Mutations in a nanobody designed against a DprA winged helix domain-containing protein

The target is a DprA winged helix domain-containing protein from unclassified Acidobacteriota, possibly a single domain of it: MQAEKPEAEQRNLLVAAALNGSEKKLYELLNTEEPLVIDDIVERSGLNSSEVLATLFTLEMKGIIRQLPGKQFSKVLL

The starting binder is a nanobody (VHH) of 124 residues: QVQLVESGGGLVQAGDSLTLSCAASGRTDYIIVVGWFRQHPGKEREFVASISWIGGTTYYADSVKGRFTISRDDVKNMVYLQMNSLKPEDTAVYYCAAVLPRTEGDVRRLFLYWGQGTQVTVSS

In silico complex, binder last:
Amino acid sequence: MQAEKPEAEQRNLLVAAALNGSEKKLYELLNTEEPLVIDDIVERSGLNSSEVLATLFTLEMKGIIRQLPGKQFSKVLL
Amino acid sequence: QVQLVESGGGLVQAGDSLTLSCAASGRTDYIIVVGWFRQHPGKEREFVASISWIGGTTYYADSVKGRFTISRDDVKNMVYLQMNSLKPEDTAVYYCAAVLPRTEGDVRRLFLYWGQGTQVTVSS
């Protein structure tokens, strides 16, 4: 029987705690498996395009998301 | 990789203040966030406070809000936890933790690093 993996939860908690409101919203929309294009992020987040772009830039600077070919974004693998 | 070394723990009386320090060395430019966790005897580590490296966003557990303050000195790569109005319930081993990315081949992953901990004991 495999023990619970609390270290992953602790890491994820710290990452989430490092984000302000808009950053957290976009980070929680993104995932590691299926990258999203900017248009989808704008639609799902309800934020305007310029706020999405600025927020994605900040998340990239923080090192917790990455840009992929085709204007797609995903979380850094955990 | 990063190394984290806590200091400043000790035995104090209820109502006292204490400042914990976390010295970071190694690949500190890549740190995303640093936090403090604490572990009460027989319990799992619980979150206390955190500060983002970029933006300086702070976050606190409800049990310490208004009493504890996290801050950093990015020149010295130090993170501090100022603990005021200490209670016996704050007795625990306090751990510094940091999240950094590492690139392994073409893959970028997030890793959690821990210090060895510092004991804080608050007597009633």

The site centres on a helical stretch of the target, where E7, Q10 and R11 lead into a hydrophobic face made of L13, L14, A17 and A18. Nanobody framework residues F37, F47 and W114 cover this stretch together with parts of all three CDR loops. CDR1 and CDR2 also reach target M61, K62 and I64, while CDR3 runs along V76, L77 and L78 at the target's C terminus.

Numbering is sequential along each chain and follows no antibody scheme. Every structure and outcome here reflects how a computer model sees the interface, and none comes from an experiment. Each mutant is made from, and compared with, the parent sequence, meaning the best design up to that point.

With S50L and I54L, both in CDR2, the modelled interface deteriorates sharply. In the parent sequence S50 only grazes target L14 and A17, and I54 rests against target M61 and K62. The mutant has no reliable pose. Leucine may be too large for the space at 50, or its different branching may fit poorly at 54, but the two effects cannot be separated.

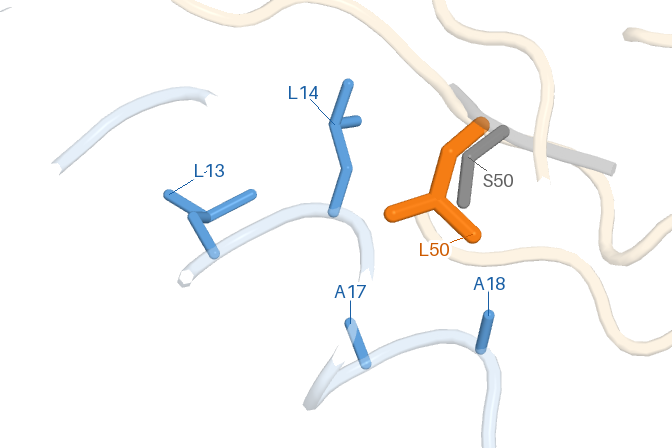
S50L beside target L13, L14, A17 and A18, with the old side chain in gray, the new one in orange and target residues in blue. Here and below, any dashes link polar atoms that lie close in one sampled model; the text goes by what most predictions agree on, which may be fewer bonds.

V99Y, in CDR3, makes the modelled interface far worse. The valine sits against target R11 and L14, and with tyrosine in its place the nanobody cannot be positioned with confidence. A compact hydrophobic group suits a leucine and the aliphatic stem of an arginine, whereas a long phenolic side chain probably crowds them.

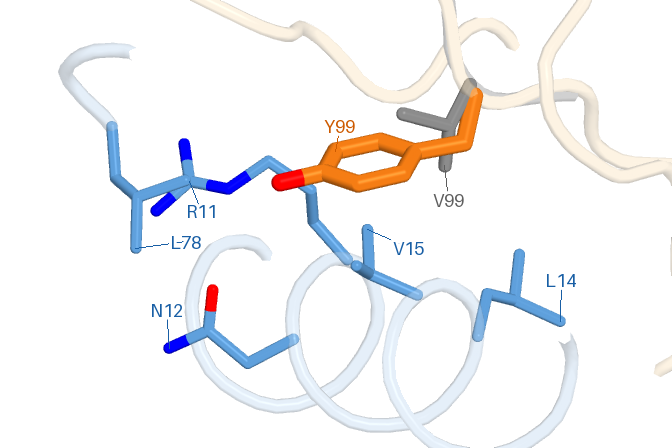
V99Y laid onto the parent pose, with target R11, N12, L14, V15 and L78.

Combining I32G in CDR1 with P101E in CDR3 causes a large deterioration. Binder I32 had covered target I64, and P101 had brushed target G63, but the mutant yields no dependable complex. Glycine removes a hydrophobic contact and loosens the backbone, while glutamate brings charge close to the target surface. Either could be responsible.

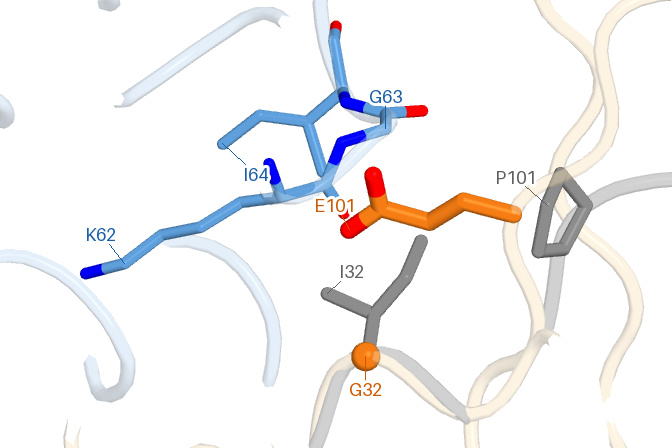
I32G and P101E laid onto the parent pose, with target K62, G63 and I64.

The CDR3 pair P101D and L112F leaves the modelled interface much poorer. In the parent sequence P101 is only marginally in touch with target G63, whereas L112 lies along target E7, Q10 and R11. No convincing pose remains. A rigid ring may follow those long side chains less well than leucine does, although the added acid at 101 is also a candidate.

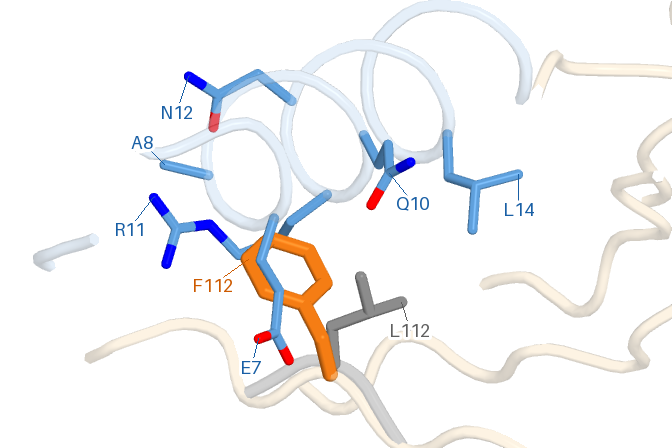
L112F laid onto the parent pose, with target E7, A8, Q10, R11, N12 and L14.

Under V99F the modelled interface deteriorates severely. The valine's packing against target R11 and L14 gives way to an uncertain placement of the whole binder. Phenylalanine lacks tyrosine's hydroxyl yet also fares badly, which suggests that the trouble at 99 is the bulk of the ring.

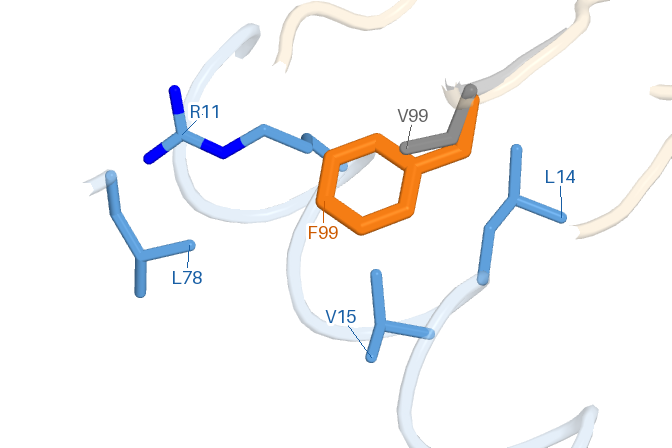
V99F laid onto the parent pose, with target R11, L14, V15 and L78.

S50E in CDR2 and L110M in CDR3 together bring a steep decline. Binder S50 had been just within reach of target L14 and A17. Binder L110 had nestled against target V76 and L78, with a backbone hydrogen bond to L77. The mutant has no trustworthy pose. Burying a carboxylate on a hydrophobic face would be costly, but the more flexible methionine may contribute too.

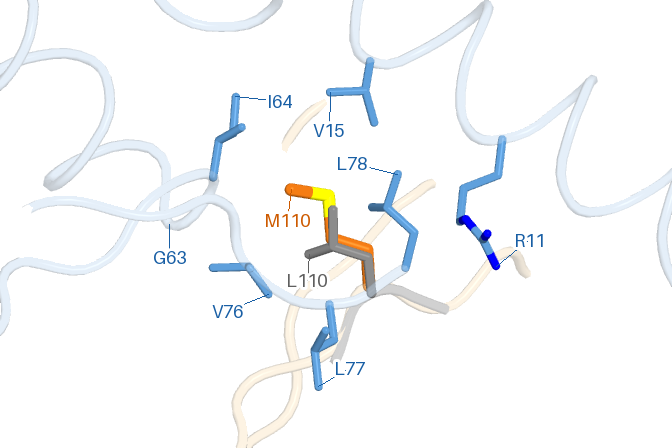
L110M among target R11, V15, G63, I64, V76, L77 and L78.

When CDR2 carries S50Y and T57Y, the modelled interface worsens greatly. The original residues are small, with S50 skimming target L14 and A17 and T57 leaning on target A18. With both tyrosines the complex is no longer well defined, perhaps because one or both rings hold CDR2 away from the helix.

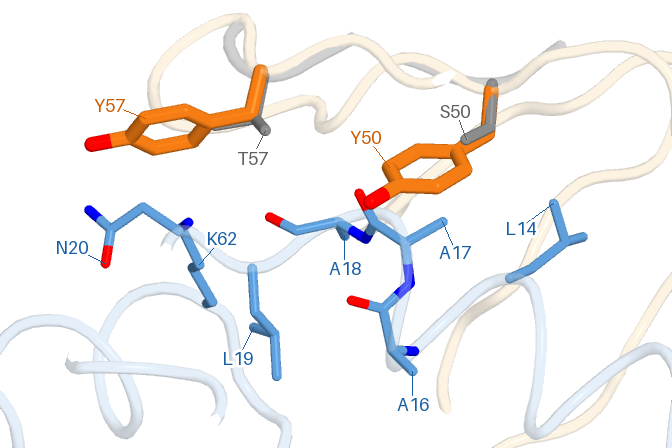
T57Y and S50Y laid onto the parent pose, with target L14, A16, A17, A18, L19, N20 and K62.

A97M with R109I, both in CDR3, produces a major deterioration. Binder A97 had only a glancing contact with target L14, R109 lay against target L77, and no credible pose replaces that arrangement. Methionine may overfill the space at the base of the loop, or the β-branched isoleucine may disturb the segment beside the target's tail.

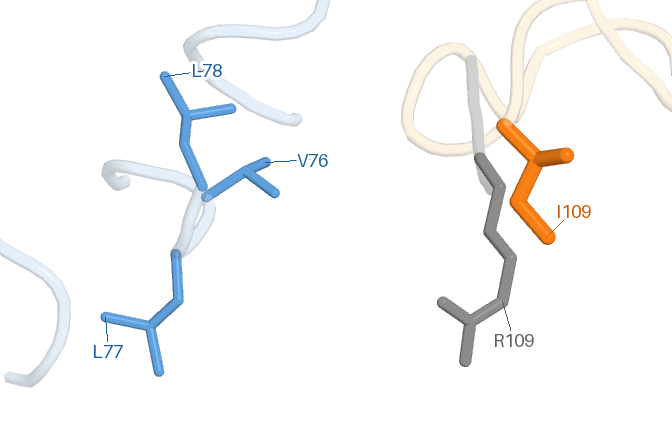
R109I next to target V76, L77 and L78.

D106G, in CDR3, leaves the modelled interface essentially unchanged. The aspartate only just reaches target R66, and the glycine makes no consistent contact. Although the opposite charges might suggest a salt bridge, the pairing seems to contribute little. The parent sequence keeps D106.

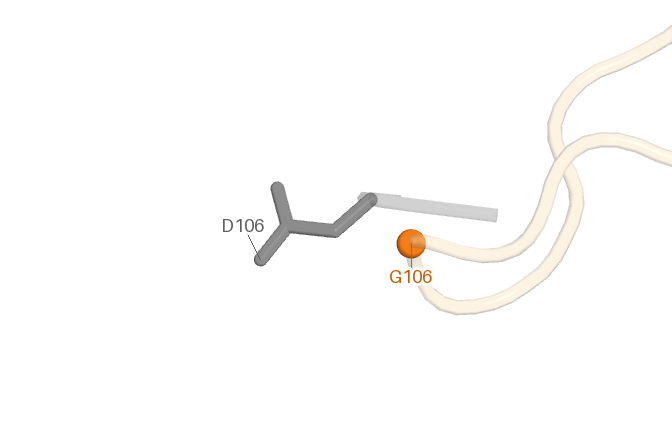
D106G, with no target residue close enough to be drawn.

The CDR2 mutation S52D degrades the modelled interface heavily. Serine fits against target A18, while the aspartate mutant finds no reliable placement. An alanine methyl group offers a carboxylate nothing in return for the water it must shed, so the charge, the extra size or both are likely to be the problem.

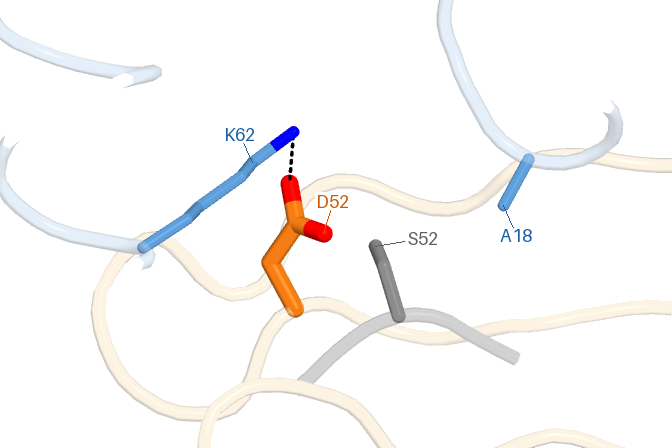
S52D with target A18 and K62.

Pairing A97M with R108H in CDR3 sets the modelled interface back a long way. In the parent sequence A97 grazes target L14, while R108 contacts target V76 and shares a backbone hydrogen bond with L77. The mutant's position on the target is unresolved. Both mutants containing A97M fare badly, which casts suspicion on the methionine, though it is never tested alone.

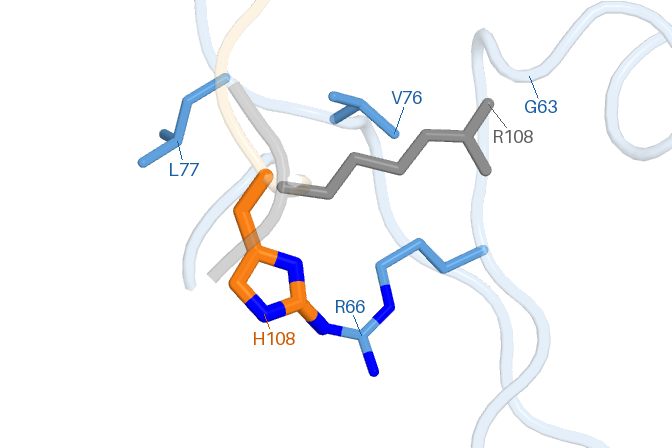
R108H with target G63, R66, V76 and L77.

With T57I in CDR2 and P101V in CDR3, the modelled interface improves. Where T57 rested on target A18, I57 reaches L19 in the loop just beyond the helix. Binder V101, like the proline, only brushes target G63. Elsewhere, binder I54 loses contact with target M61, and binder L112 with target Q10. Isoleucine keeps threonine's β-branching but replaces the hydroxyl with hydrocarbon, which plausibly suits a leucine partner. Valine might also let CDR3 settle differently, so neither mutation can take sole credit. Both pass into the parent sequence.

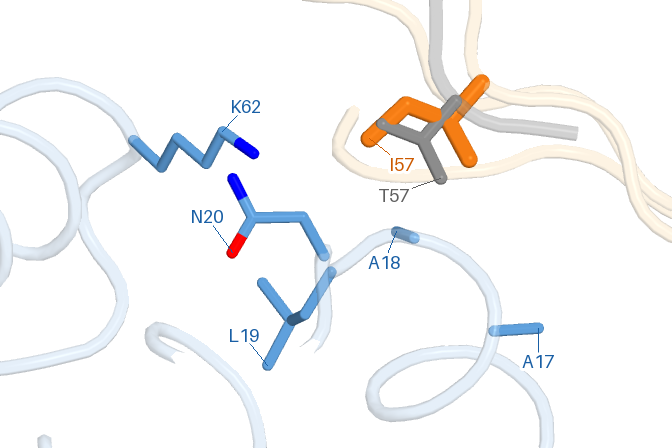
T57I with target A17, A18, L19, N20 and K62.

R108L and L110W, in CDR3, make the modelled interface deteriorate drastically. In the parent sequence both positions hydrogen bond through their backbones to target L77, and L110 also lies against target V76 and L78. The mutant adopts a different pose. Its L108 meets target I38 and K71 and makes a backbone hydrogen bond to Q67, while its W110 sits on target L53 and F57 and hydrogen bonds to E60. Tryptophan may be too large for the original slot, though the loss of the arginine could matter as well. Plausible contacts on another surface do not by themselves make a better design.

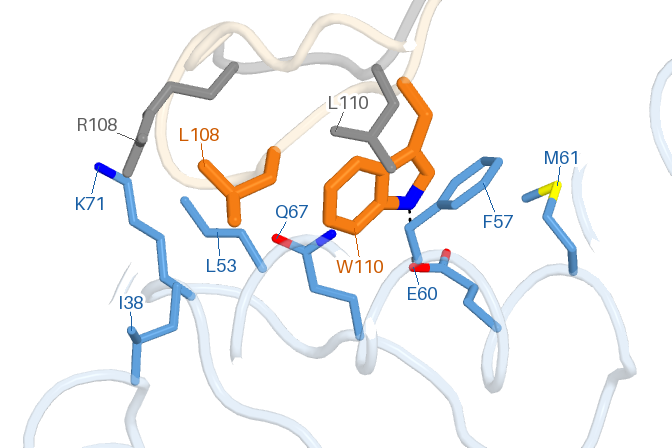
L110W and R108L, with the parent binder laid onto the mutant's pose beside target I38, L53, F57, E60, M61, Q67 and K71.

A much poorer modelled interface follows from S52M in CDR2 plus V107R in CDR3. Binder S52 had been against target A18 and V107 against target L77, and the mutant has no dependable pose. Methionine adds length where serine may already fill the space, and arginine puts a charge beside a leucine. This mutant alone cannot distinguish the two.

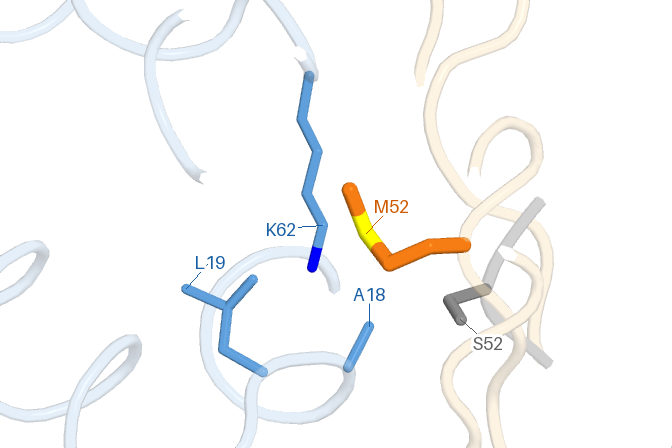
S52M with target A18, L19 and K62.

I32V, in CDR1, improves the modelled interface. Valine lies against target I64 just as isoleucine did, so the contacts do not explain the gain. Trimming a methyl group may ease the fit while keeping a β-branched hydrophobic side chain. The mutation joins T57I and P101V in the parent sequence.

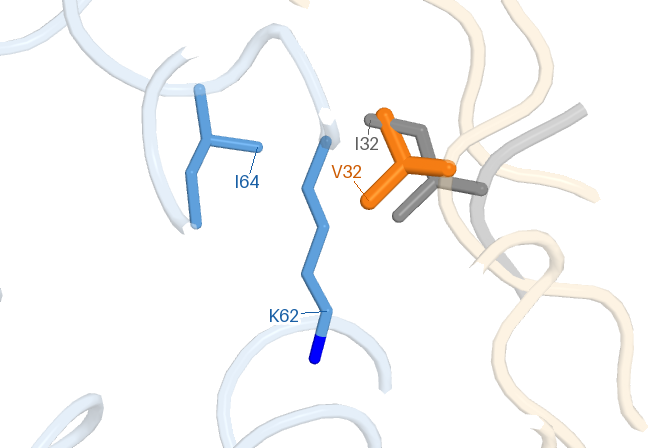
I32V with target K62 and I64.

With S52M alone, the modelled interface deteriorates strongly. The serine's contact with target A18 again gives way to an ill-defined complex, this time without any change at 107. Since neutral methionine and charged aspartate both do badly at 52, lack of room is the simplest shared explanation.

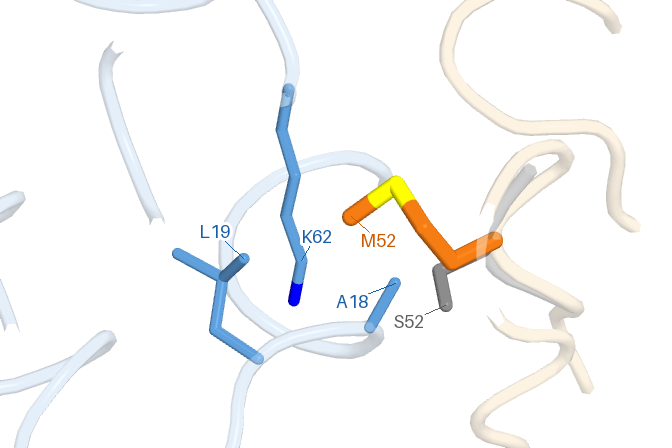
S52M near target A18, L19 and K62.

The best design overall carries I32V, T57I and P101V, and its modelled interface is confidently predicted and far better than that of the starting binder: QVQLVESGGGLVQAGDSLTLSCAASGRTDYIVVVGWFRQHPGKEREFVASISWIGGITYYADSVKGRFTISRDDVKNMVYLQMNSLKPEDTAVYYCAAVLVRTEGDVRRLFLYWGQGTQVTVSS

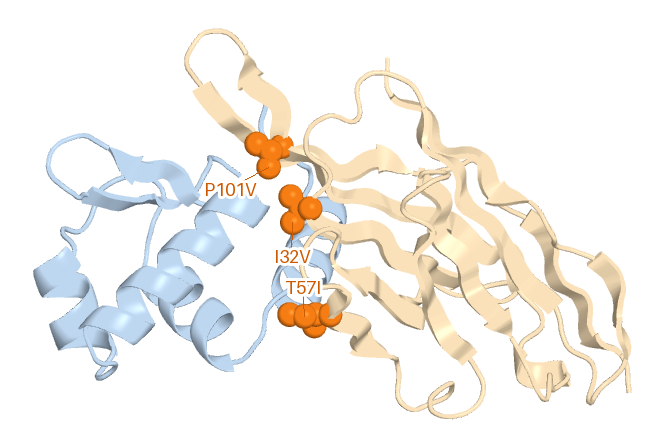
The whole final complex, with the target in pale blue, the binder in pale orange and the side chains changed by I32V, T57I and P101V as orange spheres.

For this target, the predictions favor a close, largely hydrophobic fit over the helix. Binder V33, F37, F47 and V99 surround target L14, with V99 also reaching R11 and V15. Binder Y59 covers target A17, W114 meets target Q10, and L112 lies along target E7 and R11. Around this core they favor modest branched side chains: V32 on target I64, I54 on target K62, V101 on target G63, and I57, which in the final design spans target A18, L19 and N20. Binder residues 107 to 110 follow the target's tail, with backbone hydrogen bonds from R108 and L110 to target L77 and a hydrogen bond from R109 to the backbone of target L78.

The clearest things to avoid in the binder are aromatic rings at 99 and larger or charged replacements for serine at 52. On the weaker evidence of paired mutations, the predictions also favor keeping 50 and 97 small, keeping acids away from 101, retaining a side chain at 32 and leaving the segment against the tail intact. The gains they do show come from small hydrophobic adjustments around a preserved core.